Biochemist: We have a 114-residue nanobody against a DUF7674 domain-containing protein from Hymenobacter, possibly just one domain of it.

The target sequence is: MTSALVFQPDEYYPTISTKLLAAVPEFVTVFDVDDPADIYLVIGEFSRFLIASHTNPTLFQRCMDFINKSFELGGQETQDMLWVQVFESVDDHKEVLPQFASHLSPYIRTLFEAYQQACIETRNRFLKQGQ

The starting nanobody is: QVQLVESGGGLVQVGGSLRLSCVVSGSDRVPLIMGWYRQAPGKRREMVADIFFLGIPRYAGSVKGRFTISRDNAKKTSYLQMNNVKPEDTGVYYCRLLQSGTYWGQGTQVTVSS

This is the structural model for those sequences.
């Protein structure tokens, strides 16, 4: 049985845009959202930037360092956002997926692979049921 | 496409119990984060509980110890067991799925009466 958690404020979450721009200053050249406090929108744009940067190993590494560090230091709101805006997005891009997975820290990679496997099993059940 | 269908709402007496269910359809992926939110008249929608695909639940402080969220990944279903309900638990309860976007059900009314 997994222990129940009480929702806690995530003090890291509102700092993400500032931290992103410090870690990956190149992102400012494509950052055109009106509200940098809208973390989902900002990181949604960053996901596209990350995917586009896969042929630049040094830039890709710095993007991945930001993601790994944010997952490690952030609370549950940060981690949920990274799942939705980054991990789900990259999973749809086969050309980047192996490179992305290899750059995840070991714990995060374990979680990511568990999710991918769970989705494969769910899809297999879905197809067996005719839908 | 992705649809969320709640069931189980209704009238319940103070101190009683009620169980809500939410089924996700229209997707071949395991639901990433399933949750329940509620809204009383004139108030903002507030988080009640949610649960990660690995089964790790999270609760608002006001429901901890009284409500239990669970999920069945094979059925793409989440359950909210509401025990020892209080008048302040009255409201419309919405199922939420956080995946590649945010999806909401239509809501189910829970009314706690004395």
């Amino acid at each position: 049985m997994t222990s129940a958690l009480v929702f806690q404020p995530d003090e890291y979450y509102p700092t993400i845009s500032t931290k992103l721009l410090a870690a990956v200053p190149e992102f400012v050249t494509v950052f055109d959202v009106d509200d940098p406090a809208d973390i989902y929108l900002v990181i949604g744009e960053f996901s596209r930037f990350l995917i586009a940067s896969h042929t630049n190993p040094t830039l890709f590494q710095r993007c991945m360092d930001f993601i790994n560090k944010s997952f490690e230091l952030g609370g549950q709101e940060t981690q949920d956002m990274l799942w939705v805006q980054v991990f789900e997005s990259v999973d749809d891009h086969k050309e980047v997926l192996p490179q992305f997975a290899s750059h995840l820290s070991p714990y995060i990679r374990t979680l990511f692979e568990a999710y991918q496997q769970a989705c494969i099993e769910t899809r297999n059940r879905f197809l067996k049921q005719g839908q | 496409q992705v649809q969320l269908v709640e069931s189980g709402g209704g009238l319940v007496q103070v101190g009683g119990s009620l169980r809500l269910s939410c089924v996700v359809s229209g997707s071949d992926r395991v639901p990433l984060i399933m949750g329940w939110y509620r809204q009383a008249p004139g108030k903002r929608r507030e988080m009640v509980a949610d649960i990660f695909f690995l089964g790790i639940p999270r609760y608002a402080g006001s429901v901890k110890g009284r409500f239990t969220i669970s999920r069945d990944n094979a059925k793409k279903t989440s359950y909210l067991q509401m025990n020892n309900v209080k008048p302040e638990d009255t409201g419309v309860y919405y199922c939420r799925l956080l995946q590649s976007g945010t999806y909401w059900g239509q809501g189910t009314q829970v009314t706690v009466s004395s």

How does it sit?

Structural biologist: Every structure and outcome here is a model's prediction, untested by experiment. Numbering runs sequentially along each chain, without an antibody scheme.

The nanobody lies against a mostly helical surface. In CDR1, D28 forms a salt bridge with target R123, R29 pairs with target E88 and D91, and V30 and L32 rest against target Y115. CDR2 covers target W83 and reaches the target's N-terminal loop, while CDR3 meets target V84 and E88.

Biochemist: Take I56L. This CDR2 isoleucine only grazes target T2 and L5. Does the edit improve, impair or maintain binding?

Structural biologist: It likely maintains it, and the template, our best design so far, stays the same. Leucine makes no lasting contact, so rearranging a marginal side chain seems to matter little.

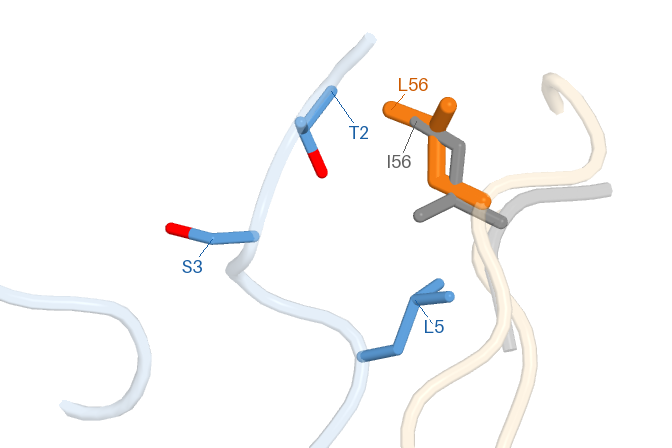
Binder edit I56L near target T2, S3 and L5, with the old side chain gray, the new one orange and target residues blue. Each close-up shows one of several predicted models, with close polar atoms joined by dashes; the description keeps to bonds found in a majority of the models.

Biochemist: In CDR3, L98 packs against target V84. Is L98I good or bad news?

Structural biologist: Bad news: predicted binding suffers badly, and the model cannot place the mutant confidently. Isoleucine branches closer to the backbone, which may fit poorly in these surroundings.

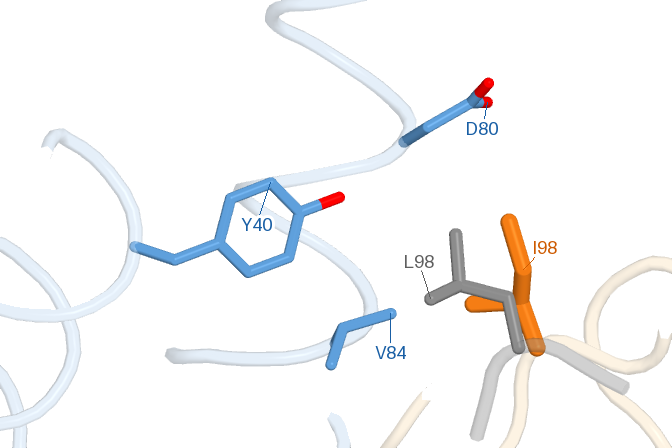
Binder edit L98I with target Y40, D80 and V84.

Biochemist: How would F52N/L98I change engagement? F52 in CDR2 lies against target W83, and L98 against target V84.

Structural biologist: It strengthens predicted engagement, and this mutant becomes the template. N52 hydrogen-bonds to target D80, and I98 rests on target V84. Binder L32 and I33 also gain contact with V84, and L32 with target E88, while binder V30 lets go of target Y115 and binder M47 of target F7.

Since L98I alone fares poorly, F52N makes the difference in this pair, perhaps by giving the target's carboxylate a small hydrogen-bond donor and letting the loops resettle. Whether I98 adds anything is unknown without F52N alone.

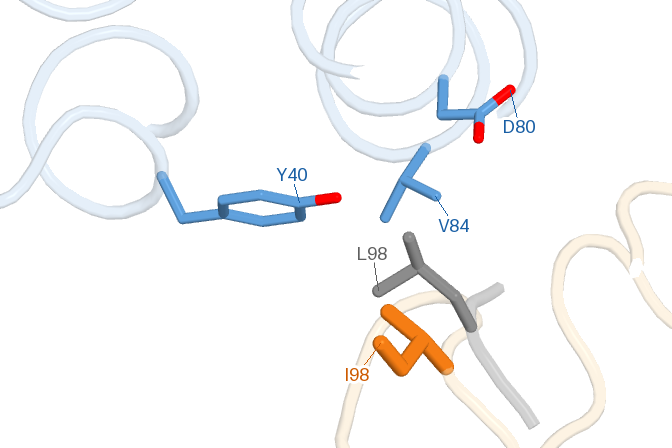
Binder edit L98I in the F52N/L98I mutant, with target Y40, D80 and V84.

Biochemist: I33 in CDR1 now touches target D80 and V84. What is your estimate for I33W?

Structural biologist: It likely impairs binding severely, leaving no dependable pose. Tryptophan is probably too bulky for a spot so close to the target helix.

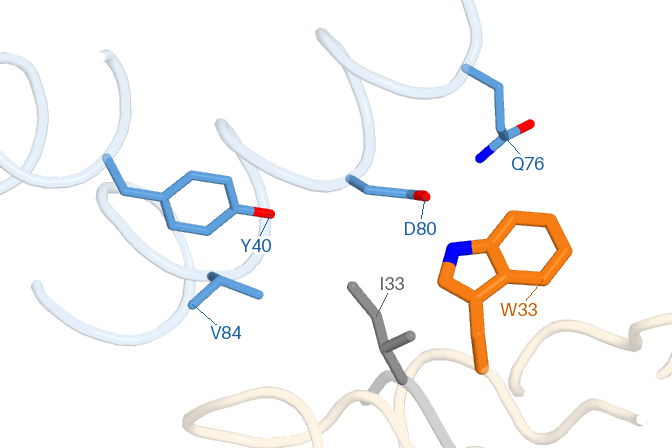
Binder edit I33W with target Y40, Q76, D80 and V84.

Biochemist: N52 hydrogen-bonds to target D80. What's the news on N52K?

Structural biologist: Predicted binding drops sharply, with no convincing placement. Lysine could pair with aspartate in principle, but it may be too long for a gap that the short amide fits.

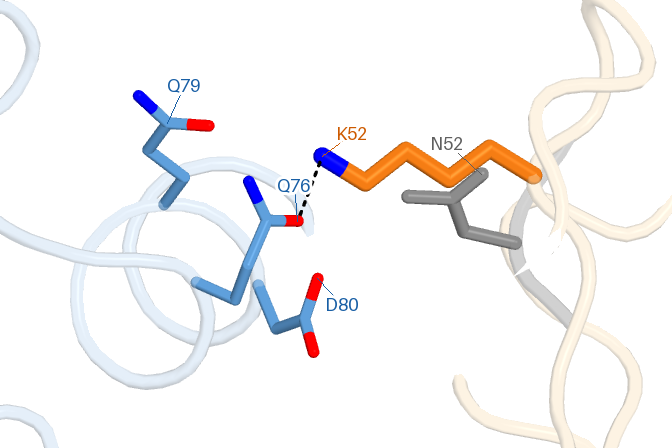
Binder edit N52K with target Q76, Q79 and D80.

Biochemist: R58 in CDR2 leans on target F7 and Q76. How would R58Y change engagement?

Structural biologist: It greatly weakens modelled engagement, and the pose becomes uncertain. A rigid ring may be unable to follow the surface as flexible arginine does, and a positive charge is lost near an acidic helix.

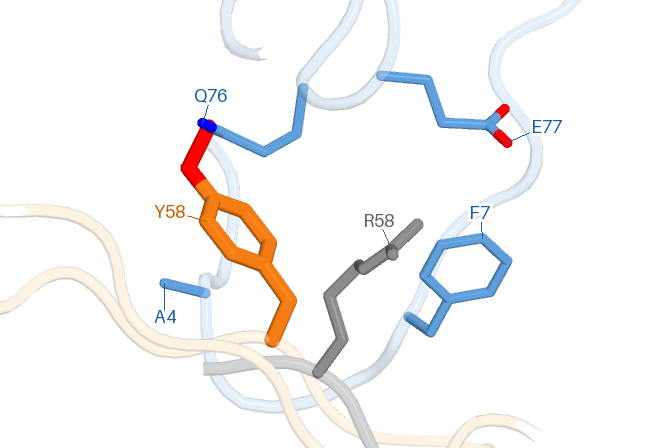
Binder edit R58Y with target A4, F7, Q76 and E77.

Biochemist: Estimate R29L/N52Y. R29 bridges to target E88, D91 and D92, hydrogen-bonds to target Y115 and sits near the like-charged target R123. N52 holds target D80.

Structural biologist: It likely impairs binding heavily, and no reliable complex emerges. Leucine cannot form salt bridges, and tyrosine may crowd D80, but the two effects cannot be separated.

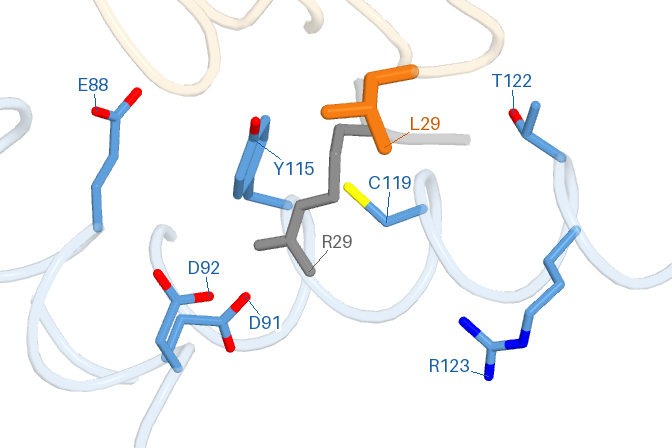
Binder edit R29L in the R29L/N52Y mutant, with target E88, D91, D92, Y115, C119, T122 and R123.

Biochemist: And R29Y alone, replacing that arginine at the acidic cluster? Good news or bad?

Structural biologist: Very bad for predicted binding, again without a trustworthy pose. Changing R29 is enough by itself, probably because the clustered carboxylates favor a positive partner.

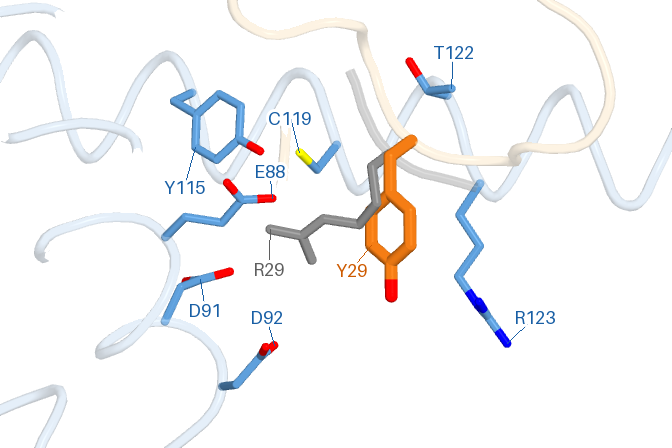
Binder edit R29Y with target E88, D91, D92, Y115, C119, T122 and R123.

Biochemist: In the template, I56 packs against target Q76 and makes a backbone hydrogen bond to it. How would I56H change engagement?

Structural biologist: It strengthens computed engagement, so it joins the template. H56 keeps the backbone bond but loses the packing, and binder A74 picks up target R125. Histidine may suit this polar edge better than isoleucine or leucine, though the contacts don't really explain the gain.

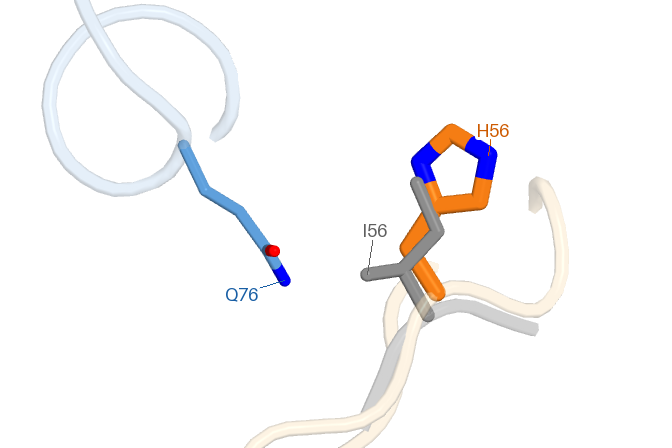
Binder edit I56H beside target Q76.

Biochemist: R29 now has its salt bridge with target D92. Would R29N improve, impair or maintain binding?

Structural biologist: It likely impairs it greatly. N29 turns to target C119 and hydrogen-bonds to target R123. Binder V30 and Q99 gain hydrogen bonds to target Y115, and binder L32 meets target W83, but binder D28 loses target F126 and binder I33 loses target V84. The new bonds apparently cannot replace the charge pair.

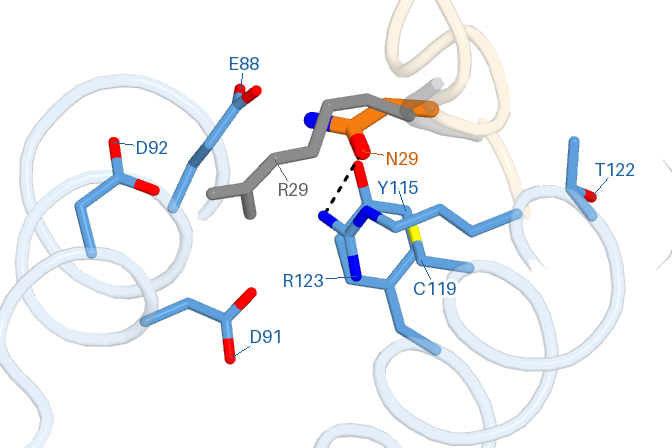
Binder edit R29N with target E88, D91, D92, Y115, C119, T122 and R123.

Biochemist: What's the news for R29Y on this template, where the arginine pairs with target D92?

Structural biologist: Predicted binding falls steeply. Y29 settles against target C119 and the pose shifts. Binder L32 gains target W83, while binder A74 leaves target R125 and binder Q99 loses its hydrogen bond to target E88. Every replacement tried at position 29 is uncharged, which points to the charge as what matters.

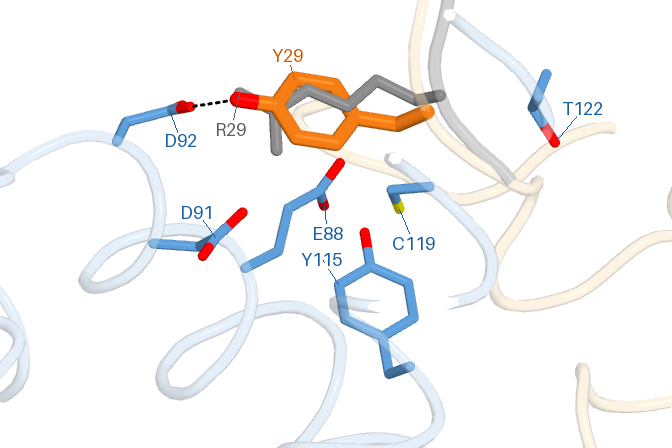
Binder edit R29Y on the H56 template, with target E88, D91, D92, Y115, C119 and T122.

Biochemist: How would D28E/Q99I change engagement? D28 bridges to target R123 and touches target F126, while Q99 in CDR3 lies against target E88 and hydrogen-bonds to it.

Structural biologist: It weakens predicted engagement drastically, and the model finds no firm placement. Glutamate keeps the charge but may overreach, and isoleucine's side chain cannot hydrogen-bond to E88. Either or both could be responsible.

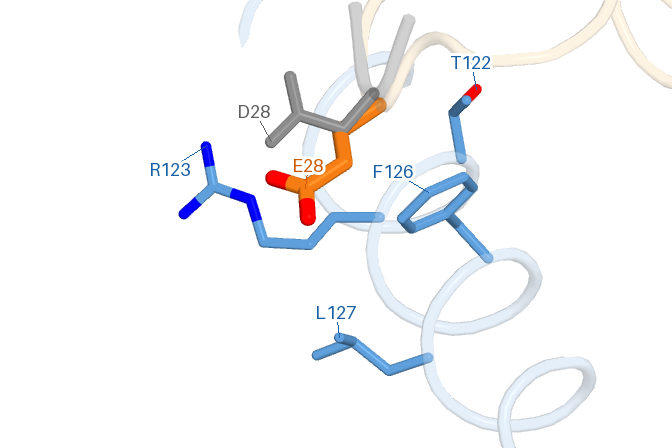
Binder edit D28E in the D28E/Q99I mutant, with target T122, R123, F126 and L127.

Biochemist: Estimate I33V/R58S. I33 contacts target D80 and V84, and R58 contacts target Q76.

Structural biologist: It likely impairs binding a great deal, with the pose left unresolved. Both edits shorten a contacting side chain and may leave gaps, but neither is isolated.

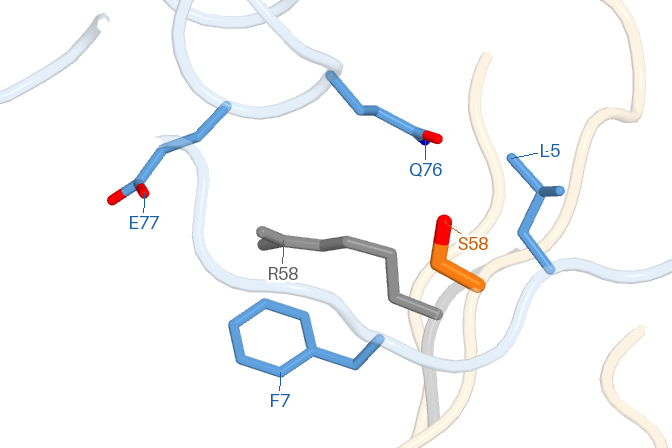
Binder edit R58S in the I33V/R58S mutant, with target L5, F7, Q76 and E77.

Biochemist: Is D28T/I98V good or bad news? D28 holds target R123 and F126, and I98 sits against target Y40 and V84.

Structural biologist: Bad: predicted binding is far weaker. T28 still touches both partners but has no salt bridge, and V98 only brushes V84. Binder I33 also loses V84 and binder Q99 loses target E88, although binder L32 gains target W83. Lost charge and looser packing are both plausible causes.

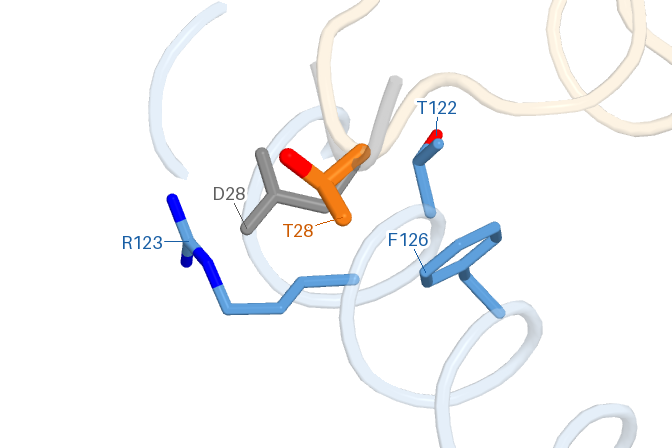
Binder edit D28T in the D28T/I98V mutant, with target T122, R123 and F126.

Biochemist: P31 in CDR1 has no persistent contact with the target. How would P31L change engagement?

Structural biologist: It strengthens predicted engagement and becomes the template. L31 has no lasting contact either. Binder A74 leaves target R125, and binder D50 comes near the like-charged target D80, so the contacts offer no explanation. Removing proline's backbone constraint might help CDR1 seat its other residues.

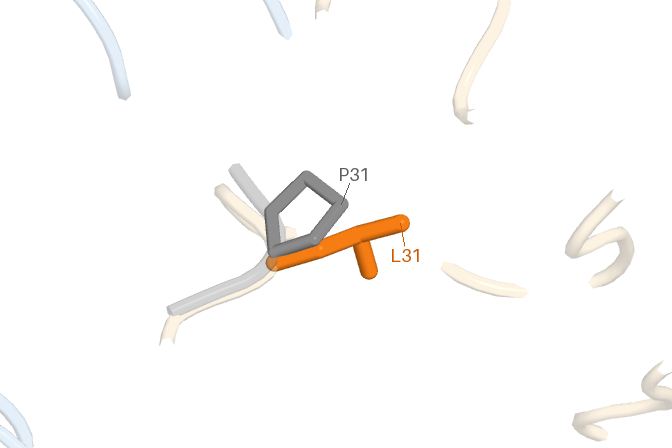
Binder edit P31L, with no target residue close enough to be drawn.

Biochemist: Which design is best overall?

Structural biologist: The one carrying P31L/F52N/I56H/L98I. It is predicted to bind far better than the start, with a confidently modelled interface.

Its sequence is: QVQLVESGGGLVQVGGSLRLSCVVSGSDRVLLIMGWYRQAPGKRREMVADINFLGHPRYAGSVKGRFTISRDNAKKTSYLQMNNVKPEDTGVYYCRLIQSGTYWGQGTQVTVSS

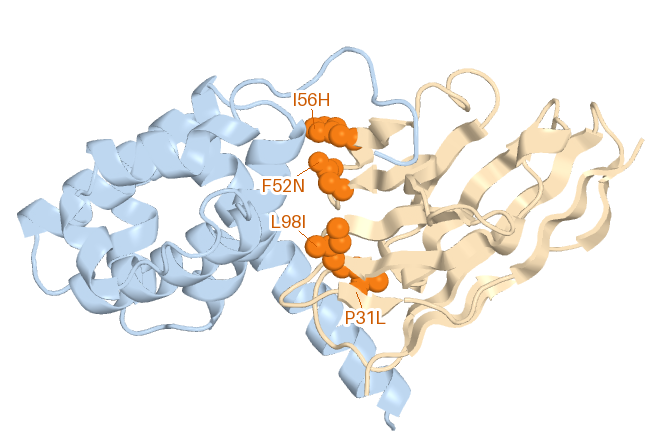
The final complex, with the target pale blue, the binder pale orange and side chains that differ from the start as orange spheres.

Biochemist: So what does this target want from a binder?

Structural biologist: The predictions favor matched polar contacts around a hydrophobic middle. The clearest preference is for binder R29 facing target E88 and D92, along with a short amide, binder N52, at target D80. Binder D28 pairs with target R123, Q99 bonds to target E88, and R58 rests on target Q76, though evidence for D28 and Q99 comes only from paired edits.

In the middle, binder V30, L32 and F53 cover target Y115 and its surroundings, while medium-sized aliphatic side chains at 33 and 98 meet target V84. Isoleucine at 98 is supported only alongside N52. Histidine at 56 and leucine at 31 are favored for less certain reasons.

The predictions argue against removing the charge at 29, putting tryptophan at 33, lysine at 52 or tyrosine at 58, and shortening contacting side chains in the pairs tried.